Our target is the ribonuclease VapC, with this sequence: MKGLLDTSVFVAREQERPLGALPEDNAVSVITVGELRLGVLMSDDPDDRARRLATVTDVEREFEVIPIDERVVREFARLVAAARRAGRRPATTDALIAATAAAHGLTIYTQNAGFRLFASIDVVIV

Our starting binder is an antibody Fv: VH: DVKLVESGGGLVKLGGSLKLSCAASGFTISNYIMSWVRQTPEKRLELVAVILDSGNLTYYPDTVKGRFTISRDNAQNTLYLQMSSLKSEDTALYYCARDDGEGAYAMAYWGQGTTLTVSS VL: DVVMTQTPLSLPVSLGDQASISCRSSQSLLITYVDNSLHWYLQKPGQSPKLLIYKASNRASGVPDRFSGSGSGTDFTLKISRVEAEDLGVYFCSQNLQDPVTFGGGTKLEIK

The two are predicted to dock like this:
Amino acid sequence: MKGLLDTSVFVAREQERPLGALPEDNAVSVITVGELRLGVLMSDDPDDRARRLATVTDVEREFEVIPIDERVVREFARLVAAARRAGRRPATTDALIAATAAAHGLTIYTQNAGFRLFASIDVVIV
Amino acid sequence: DVKLVESGGGLVKLGGSLKLSCAASGFTISNYIMSWVRQTPEKRLELVAVILDSGNLTYYPDTVKGRFTISRDNAQNTLYLQMSSLKSEDTALYYCARDDGEGAYAMAYWGQGTTLTVSS
Amino acid sequence: DVVMTQTPLSLPVSLGDQASISCRSSQSLLITYVDNSLHWYLQKPGQSPKLLIYKASNRASGVPDRFSGSGSGTDFTLKISRVEAEDLGVYFCSQNLQDPVTFGGGTKLEIK
Repeated sequence: MKGLLDTSVFVAREQERPLGALPEDNAVSVITVGELRLGVLMSDDPDDRARRLATVTDVEREFEVIPIDERVVREFARLVAAARRAGRRPATTDALIAATAAAHGLTIYTQNAGFRLFASIDVVIV
Repeated sequence: DVKLVESGGGLVKLGGSLKLSCAASGFTISNYIMSWVRQTPEKRLELVAVILDSGNLTYYPDTVKGRFTISRDNAQNTLYLQMSSLKSEDTALYYCARDDGEGAYAMAYWGQGTTLTVSS
Repeated sequence: DVVMTQTPLSLPVSLGDQASISCRSSQSLLITYVDNSLHWYLQKPGQSPKLLIYKASNRASGVPDRFSGSGSGTDFTLKISRVEAEDLGVYFCSQNLQDPVTFGGGTKLEIK
């Protein structure tokens, strides 16, 4: 089973927070890479910045980074439309990550419960 | 307008049972995470049950697991808490709550609460 | 369980004062580098709790801008820039990153 690890998994590792079991084969969204790089740029503390840079560098080297293409955009529209019809307002970055999972038949592994807004996506809270 | 109205509280003997109801209006209950939260006589807030919007997954802290059951009736738009084997520490004001709808899952809407008193 | 510790337990103020309430968690609540699973509630006398701040710093709908939240990781602060009579009550912080959801013990904002 191939997983899509979201940003919260890598933050949990940095914060030494407990994580549940992850699958052996994993990818990340380009959106997650963007969020990790944002964390580097937003850090005022040199030690935190160095730690965050090491994290994103390792992620870019160790994982398949899945881009946003036309299939992902179609899934994004579908997922957001369904959520809005249900009266919910998902975060755009979460919706793009969820759309990546939908387009590629992946299960999301995350500590971010916000992914449960997307009823047609397999989500494992770790 | 989002509205939650709890009912069914009362005085119950140790070891007894009681079912609480929460009537919801202004939204479809199955689209949201719904929770029961109690406020003890000491004014502490404690989660007692959660039912997730999809998959009908439930969660209970160890203090009530096996004794309390959260459920919902989507046709009546009503949340329930079935309580059994009641203990004196279950005495509290019980609120139902709905999440924010935006993925933080903060408890954005609360009812007025219903009181359970457990007596010996 | 994640322990949420609030200080002070009671905060007497005069109307118009600035008030500051601290919340500390036993583990980091950082989800992303900009989001934390930390929320603030106000329970006014005789009322149910109401959401004030979500994800550490975002005001809930209808909450005046004199309320602000800050902090990250394990240390969080709620500030009220000019206390009004309607702000009196008990403030609770809460985390929902790790099950079960847990609450701080509360801070009572009251007139001295």

I number residues sequentially along each chain. Binder residues carry the label VH or VL, and unlabelled residues belong to the target.

Think of the site as three neighborhoods. In the first, helical residues including Val11, Glu14, Gln15, Leu36 and Arg52 face CDR-L1, with Arg17 on an adjoining loop. In the second, a loop running from Ala86 to Arg89 meets CDR-H1 and CDR-H3. In the third, the stretch from Gln111 to Leu117 passes from loop into helix and touches both antibody chains.

Every structure and outcome I describe is a model's prediction, plausible but never checked by measurement. The starting design is our first running best.

## Variant 1: VH 103 and 105

With VH Gly103→Met and VH Tyr105→Phe, the binder is predicted to engage the target less strongly than the running best. VH Tyr105 hydrogen-bonds to the backbone of Ala113 and Leu117. Phenylalanine still lies against both, but it lacks the hydroxyl and the bonds disappear. VH Gly103 grazes Gly114 and Leu117, while methionine finds no lasting partner. Either swap could be responsible, and we keep neither.

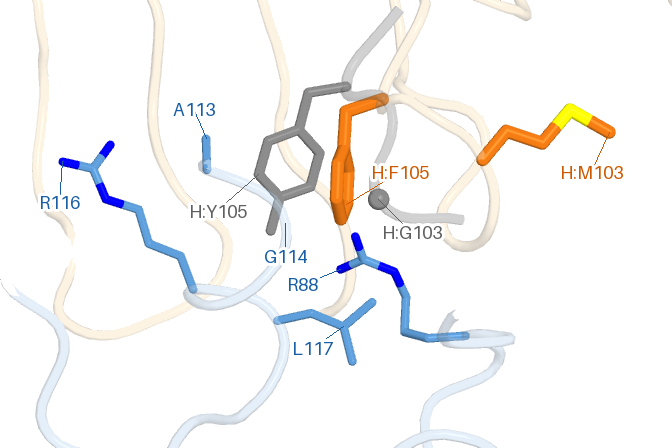
VH Tyr105→Phe and VH Gly103→Met near Ala113, Gly114 and Leu117, with old side chains in gray, new ones in orange and target residues in blue. Throughout, dashed lines are the polar contacts of just the one model drawn; a bond that most other predictions lack is treated as absent in the text.

## Variant 2: VH 105 and VL 97

The variant with VH Tyr105→Asp and VL Leu97→Glu performs far worse than the running best in the model. Beforehand, the tyrosine rests on Ala113, Arg116 and Leu117, and the leucine on Arg17. Afterward, the model cannot place the binder with confidence, so we have no new contacts to read. Putting acids near arginines is evidently no guarantee of a gain.

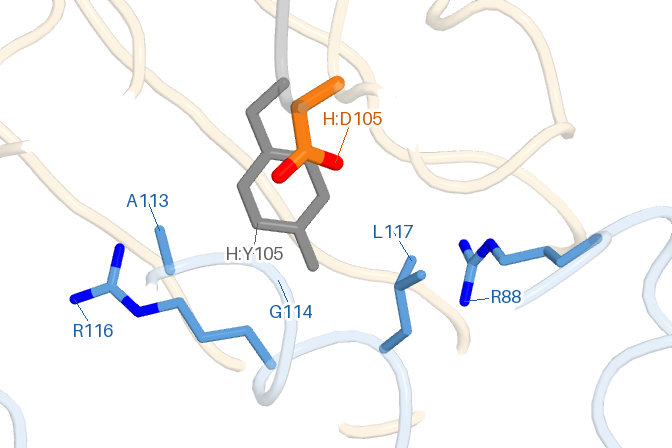
VH Tyr105→Asp, shown with Ala113, Arg116 and Leu117.

## Variant 3: VL 97

Introducing VL Leu97→Phe is expected to lower binding sharply. The ring keeps leucine's contact with Arg17 and adds Gln111. Over on the other chain, though, VH Asn31 loses its hydrogen bond to the Ala86 backbone, and VH Tyr105 loses its bond to the Leu117 backbone. My inference is that the bulkier side chain shifts the whole Fv, at a cost that the added contacts do not repay.

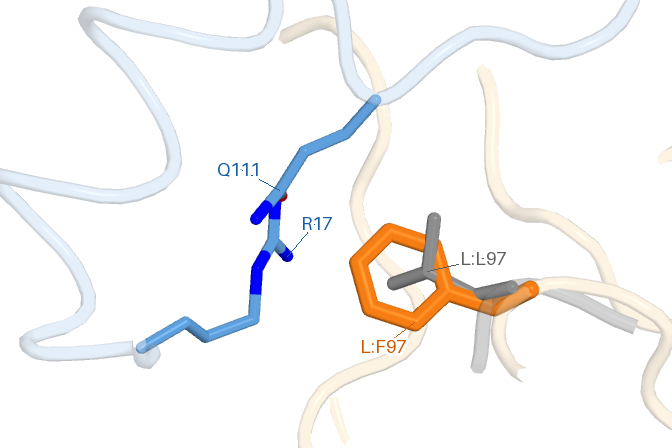
VL Leu97→Phe beside Arg17 and Gln111.

## Variant 4: VH 101 and 103

Carrying VH Gly101→Ser and VH Gly103→Lys, the binder is modelled as engaging far less strongly than the running best. VH Gly101 makes a backbone-to-backbone hydrogen bond with Arg89; serine gives that up and sits against Leu117. The lysine loses glycine's light touch on the target and settles nowhere. Glycine allows backbone shapes that other residues resist, so CDR-H3 may need it at one or both positions.

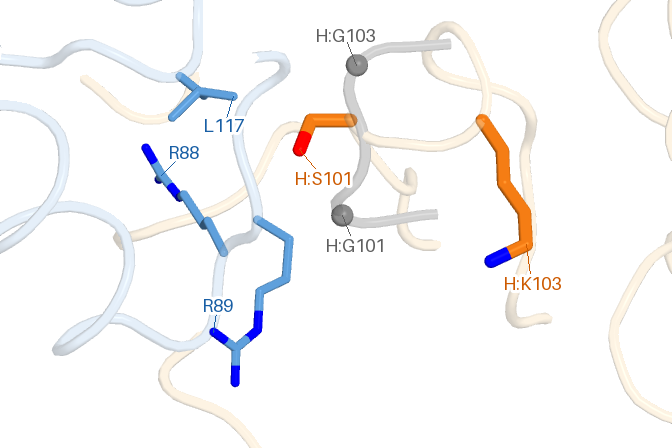
VH Gly101→Ser and VH Gly103→Lys near Arg88, Arg89 and Leu117, with the old binder overlaid on the new pose.

## Variant 5: VH 53, VL 29 and 33

Now take VH Asp53→Thr, VL Leu29→Asn and VL Tyr33→Phe, whose predicted performance is about on par with the running best. The first two positions only skim the target, before and after. At VL 33, phenylalanine loses the hydrogen bond to Glu14 but stays nestled among Val11, Glu14, Leu36, Gly39 and Arg52. That suggests the ring matters more than its hydroxyl, although the other swaps could mask a cost. We stay with the starting design.

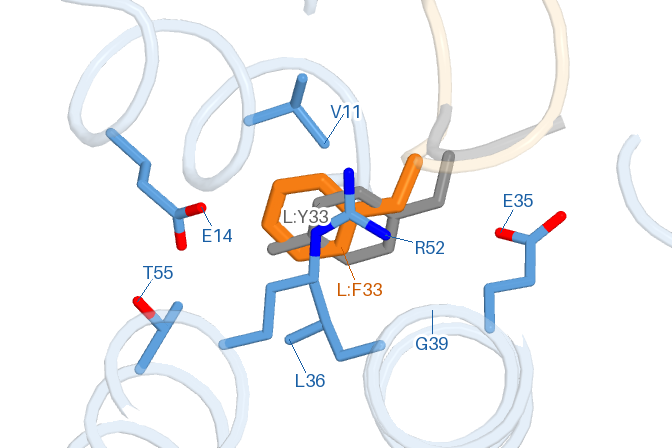
VL Tyr33→Phe among Val11, Glu14, Leu36, Gly39 and Arg52.

## Variant 6: VL 30 and 34

Introducing VL Leu30→Met and VL Val34→Phe is predicted to raise binding. Methionine does what leucine does, touching Val11 and Gln15 while its backbone bonds to Arg17. Valine hardly reaches Leu38, whereas phenylalanine covers Leu38, Gly39 and Met42, a nonpolar patch of helix. Meanwhile, VH Tyr105 lets go of Arg116 and its bond to Leu117. It is tempting to credit the new ring, but the swaps arrive together. Both enter the running best.

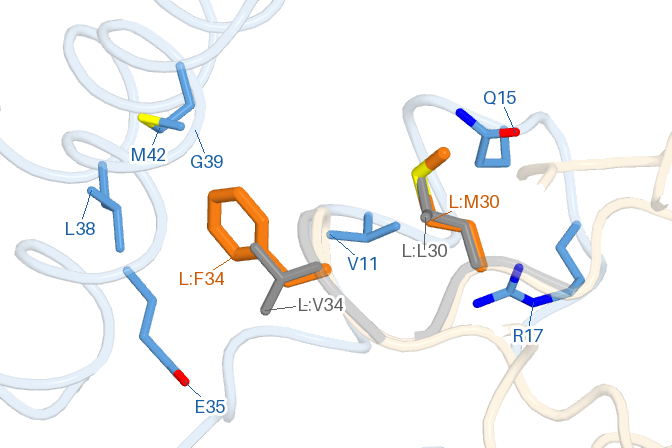
VL Leu30→Met and VL Val34→Phe with Val11, Gln15, Leu38, Gly39 and Met42.

## Variant 7: VH 105 and VL 30

With VH Tyr105→Gly and VL Met30→Tyr, computed engagement is weaker than for the running best. Glycine has no side chain to lay on Ala113, and the new tyrosine holds Gln15 and Arg17 but misses Val11. The salt bridge from VH Asp99 to Arg88 also goes, although VH Gly103 gains a backbone bond to Gly114. Lost nonpolar contact at either swapped position could explain the decline.

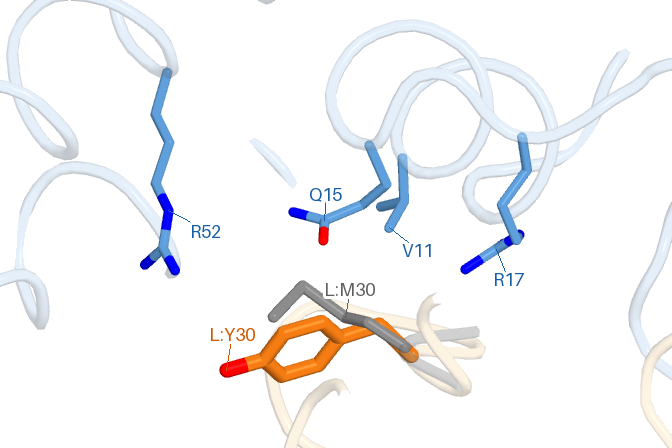
VL Met30→Tyr near Val11, Gln15 and Arg17.

## Variant 8: VH 33 and 103, VL 33

The combination of VH Ile33→Arg, VH Gly103→Asn and VL Tyr33→Leu is predicted to perform far worse than the running best. The arginine, like isoleucine, only brushes Arg88, but now like charges are neighbors. The leucine keeps Val11, Leu36 and Arg52 while losing Glu14 and Gly39, and VL Thr32 comes off Thr7. New polar contacts do appear, including a hydrogen bond from the asparagine to Asp94 and a salt bridge from VH Asp53 to Arg88, but apparently they cannot compensate.

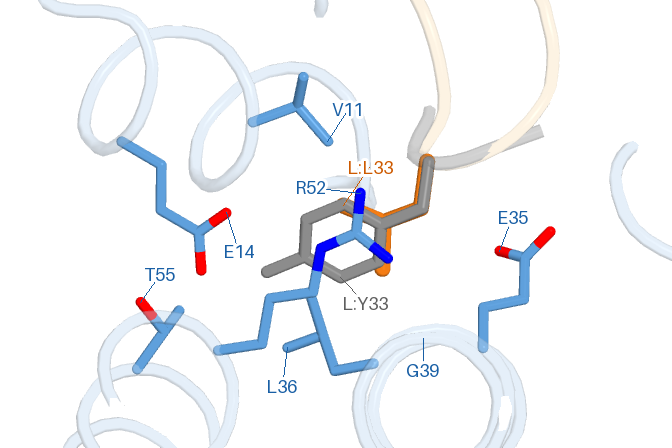
VL Tyr33→Leu among Val11, Glu14, Leu36, Gly39 and Arg52.

## Variant 9: VL 29

Introducing VL Leu29→Gly lowers predicted binding drastically. The leucine has only a glancing contact with Arg17, yet with glycine the model finds no reliable placement for the binder. The contacts do not explain this. Perhaps glycine makes CDR-L1 too flexible to present the neighboring residues to the target.

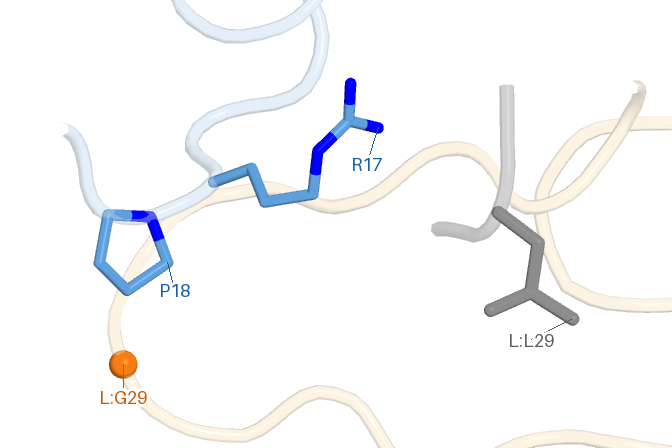
VL Leu29→Gly near Arg17 and Pro18, with the variant overlaid on the earlier design's pose.

## Variant 10: VH 105 and VL 30

With VH Tyr105→Arg and VL Met30→Val, the binder is expected to engage far less strongly than the running best. Arginine still touches Ala113, and the shorter valine keeps Val11 and the backbone bond to Arg17 but loses Gln15. That is a small visible change for a large drop. A positive charge near Arg116 may contribute, though we cannot separate the swaps.

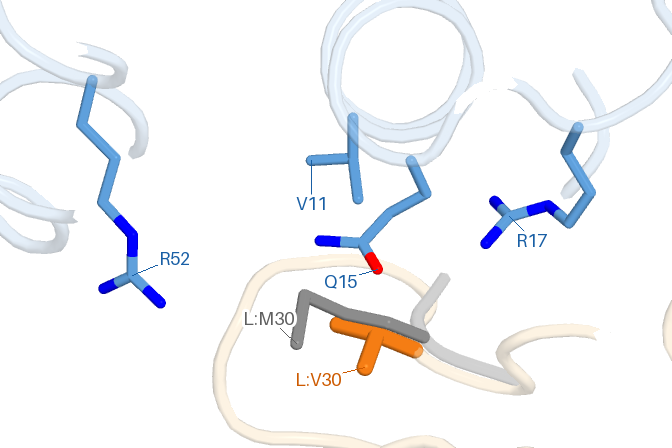
VL Met30→Val near Val11, Gln15 and Arg17.

## Variant 11: VL 31

Against the target, the VL Ile31→Leu variant is predicted to perform better than the running best. Isoleucine touches Asn112, while leucine reaches Ser8 and Gln111 as well; elsewhere, VH Tyr105 picks up Gly114. These side chains are isomers, so the gain probably comes from shape: branching one carbon farther out seems to fit this surface more closely. We carry the swap forward.

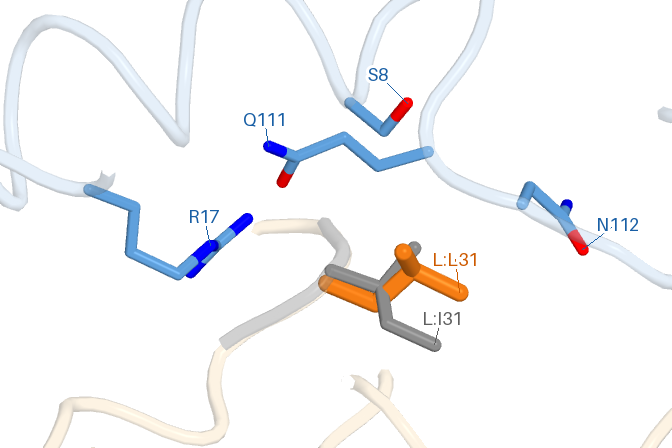
VL Ile31→Leu beside Ser8, Gln111 and Asn112.

## Variant 12: VH 32 and 55

Introducing VH Tyr32→Phe and VH Gly55→Lys raises modelled binding. The tyrosine hydrogen-bonds to the Gly87 backbone, whereas phenylalanine lies against Gly87 and Arg88. A ring can sit well on exposed backbone and an arginine's long side chain, which may help here, even as the VH Asp99 salt bridge to Arg88 drops out. VH 55 has no stable contact either way, but I cannot exclude an indirect effect. Both swaps join the running best.

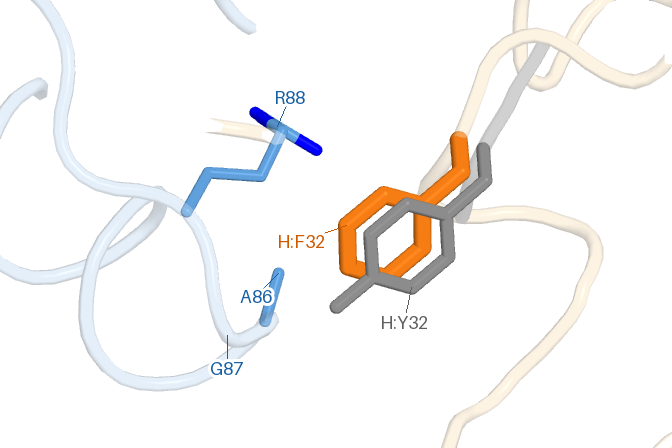
VH Tyr32→Phe beside Ala86, Gly87 and Arg88.

## Variant 13: VH 56 and 105, VL 37

With VH Asn56→Gly, VH Tyr105→Leu and VL Ser37→Met, the binder is predicted to engage more strongly than the running best. Of these positions, only VH 105 holds the target steadily. Tyrosine by now rests on Gly114 and Leu117; leucine takes Ala113 and Gly114, and the VH Asp99 salt bridge to Arg88 returns. A compact nonpolar side chain may suit these small residues, or the other swaps may help by adjusting their loops. All three are carried forward.

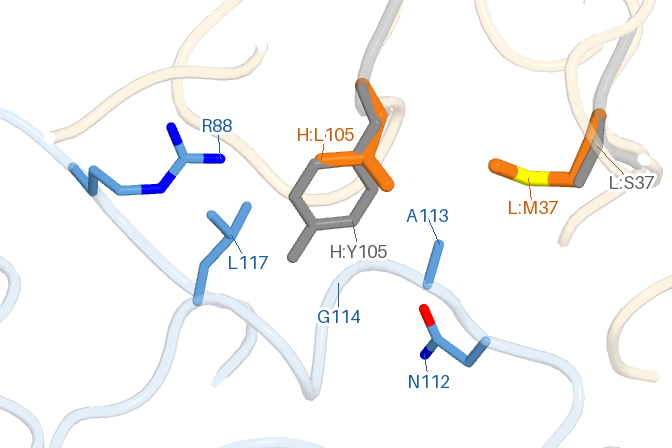
VH Tyr105→Leu and VL Ser37→Met, shown with Arg88, Ala113, Gly114 and Leu117.

## Variant 14: VH 31 and VL 31

The variant with VH Asn31→His and VL Leu31→Asn is computed to perform far worse than the running best. Histidine stays against Ala86 but loses the hydrogen bond to its backbone. On the other chain, asparagine leaves Ser8, Gln111 and Asn112 altogether, and VL Ser28 releases Gln15. Either swap may do the harm, but notice that a polar surface does not automatically hold a polar side chain.

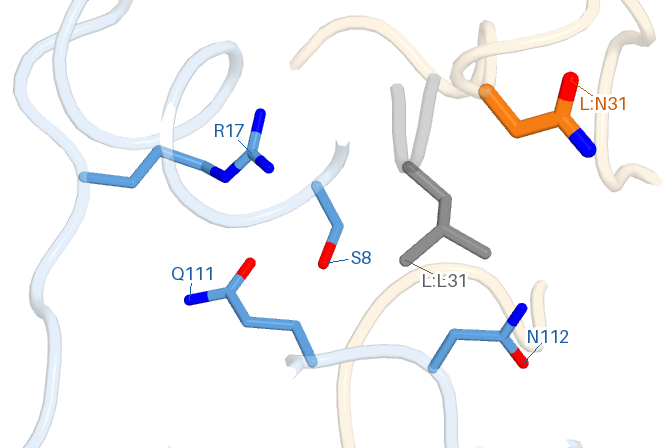
VL Leu31→Asn, shown with Ser8, Gln111 and Asn112.

## Variant 15: VL 34

Introducing VL Phe34→Thr is expected to leave binding essentially intact. The ring's contacts with Leu38, Gly39 and Met42 shrink to a faint touch on Leu38, so that patch seems to contribute little, at least in this background. This is why we withheld credit from the ring in variant 6. With no clear gain, the running best keeps phenylalanine.

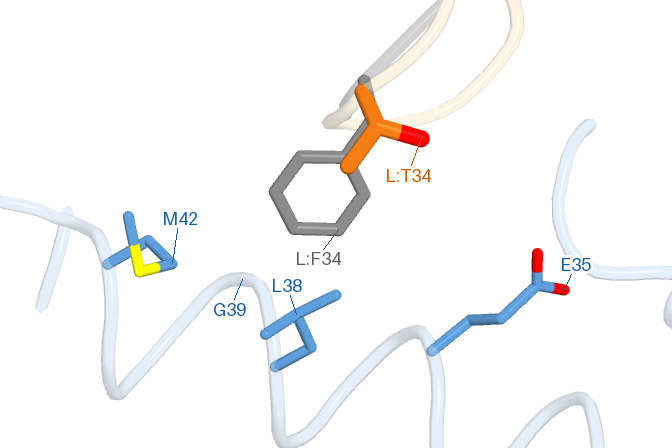
VL Phe34→Thr beside Leu38, Gly39 and Met42.

## Variant 16: VH 31 and VL 29

Given VH Asn31→Gln and VL Leu29→Asp, the modelled binder engages less strongly than the running best. Glutamine, one carbon longer, trades the hydrogen bond to the Ala86 backbone for one to Arg88, and Arg88 loses its salt bridge with VH Asp99. Aspartate gives up leucine's slight contact with Arg17. Asparagine's length may suit the target's loop better, though the VL swap could also be at fault.

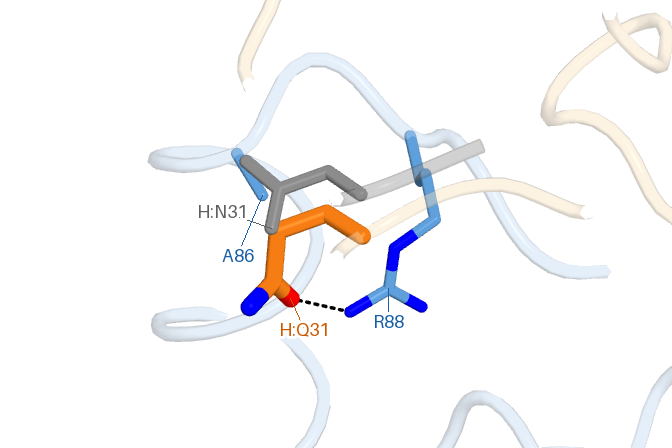
VH Asn31→Gln beside Ala86 and Arg88.

## Variant 17: VL 33

Against the target, the VL Tyr33→Ile variant is predicted to perform worse than the running best. Isoleucine retains Val11, Gly39 and Arg52 but loses Leu36 and Glu14, hydrogen bond included. Recall that the variant with phenylalanine here holds level, while the one with leucine falls. Together, these suggest that a flat aromatic ring spans this surface better than a branched chain.

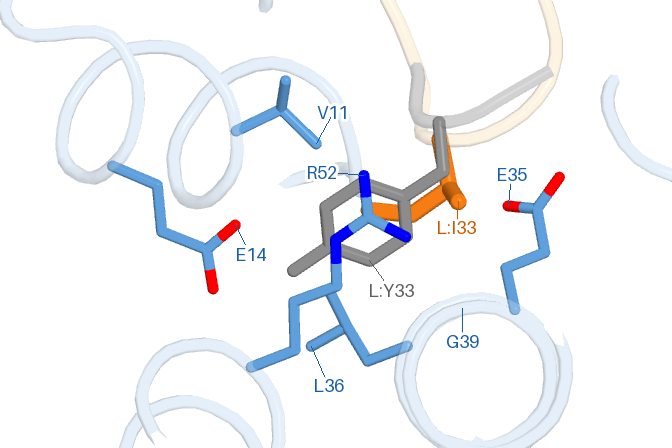
VL Tyr33→Ile among Val11, Glu14, Leu36, Gly39 and Arg52.

## What this target wants

The overall best is variant 13, predicted to be far better than the start, with a confidently modelled interface. It carries VH Tyr32→Phe, VH Gly55→Lys, VH Asn56→Gly and VH Tyr105→Leu, together with VL Leu30→Met, VL Ile31→Leu, VL Val34→Phe and VL Ser37→Met.

Here is its sequence: VH: DVKLVESGGGLVKLGGSLKLSCAASGFTISNFIMSWVRQTPEKRLELVAVILDSKGLTYYPDTVKGRFTISRDNAQNTLYLQMSSLKSEDTALYYCARDDGEGALAMAYWGQGTTLTVSS VL: DVVMTQTPLSLPVSLGDQASISCRSSQSLMLTYFDNMLHWYLQKPGQSPKLLIYKASNRASGVPDRFSGSGSGTDFTLKISRVEAEDLGVYFCSQNLQDPVTFGGGTKLEIK

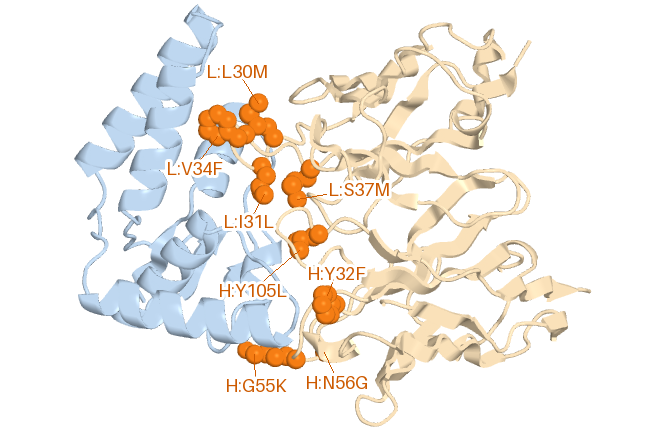
The whole final complex, with the target in pale blue, the binder in pale orange and side chains that differ from the start as orange spheres.

In CDR-L1, the predictions favor well-fitted, largely nonpolar side chains: an aromatic ring at VL 33 among Val11, Glu14, Leu36 and Arg52, leucine at VL 31 against Ser8, Gln111 and Asn112, and a residue such as methionine at VL 30 that reaches both Val11 and Gln15. VL 34 is more forgiving.

Along the loop from Ala86 to Arg89, they favor hydrogen bonds from VH Asn31 and VH Gly101 to the target's backbone, with phenylalanine at VH 32. VH Asp99 pairs with Arg88 in the best design, although a variant can improve without that bridge. Against Ala113 and Gly114, they lean toward leucine at VH 105, with CDR-H2 resting on nearby Arg116.

The predictions argue against glycine at VL 29, isoleucine at VL 33 and phenylalanine at VL 97, each tested alone. More tentatively, because these swaps come only in combination, they favor keeping charge away from VH 105 and leaving the glycines at VH 101 and 103 in place.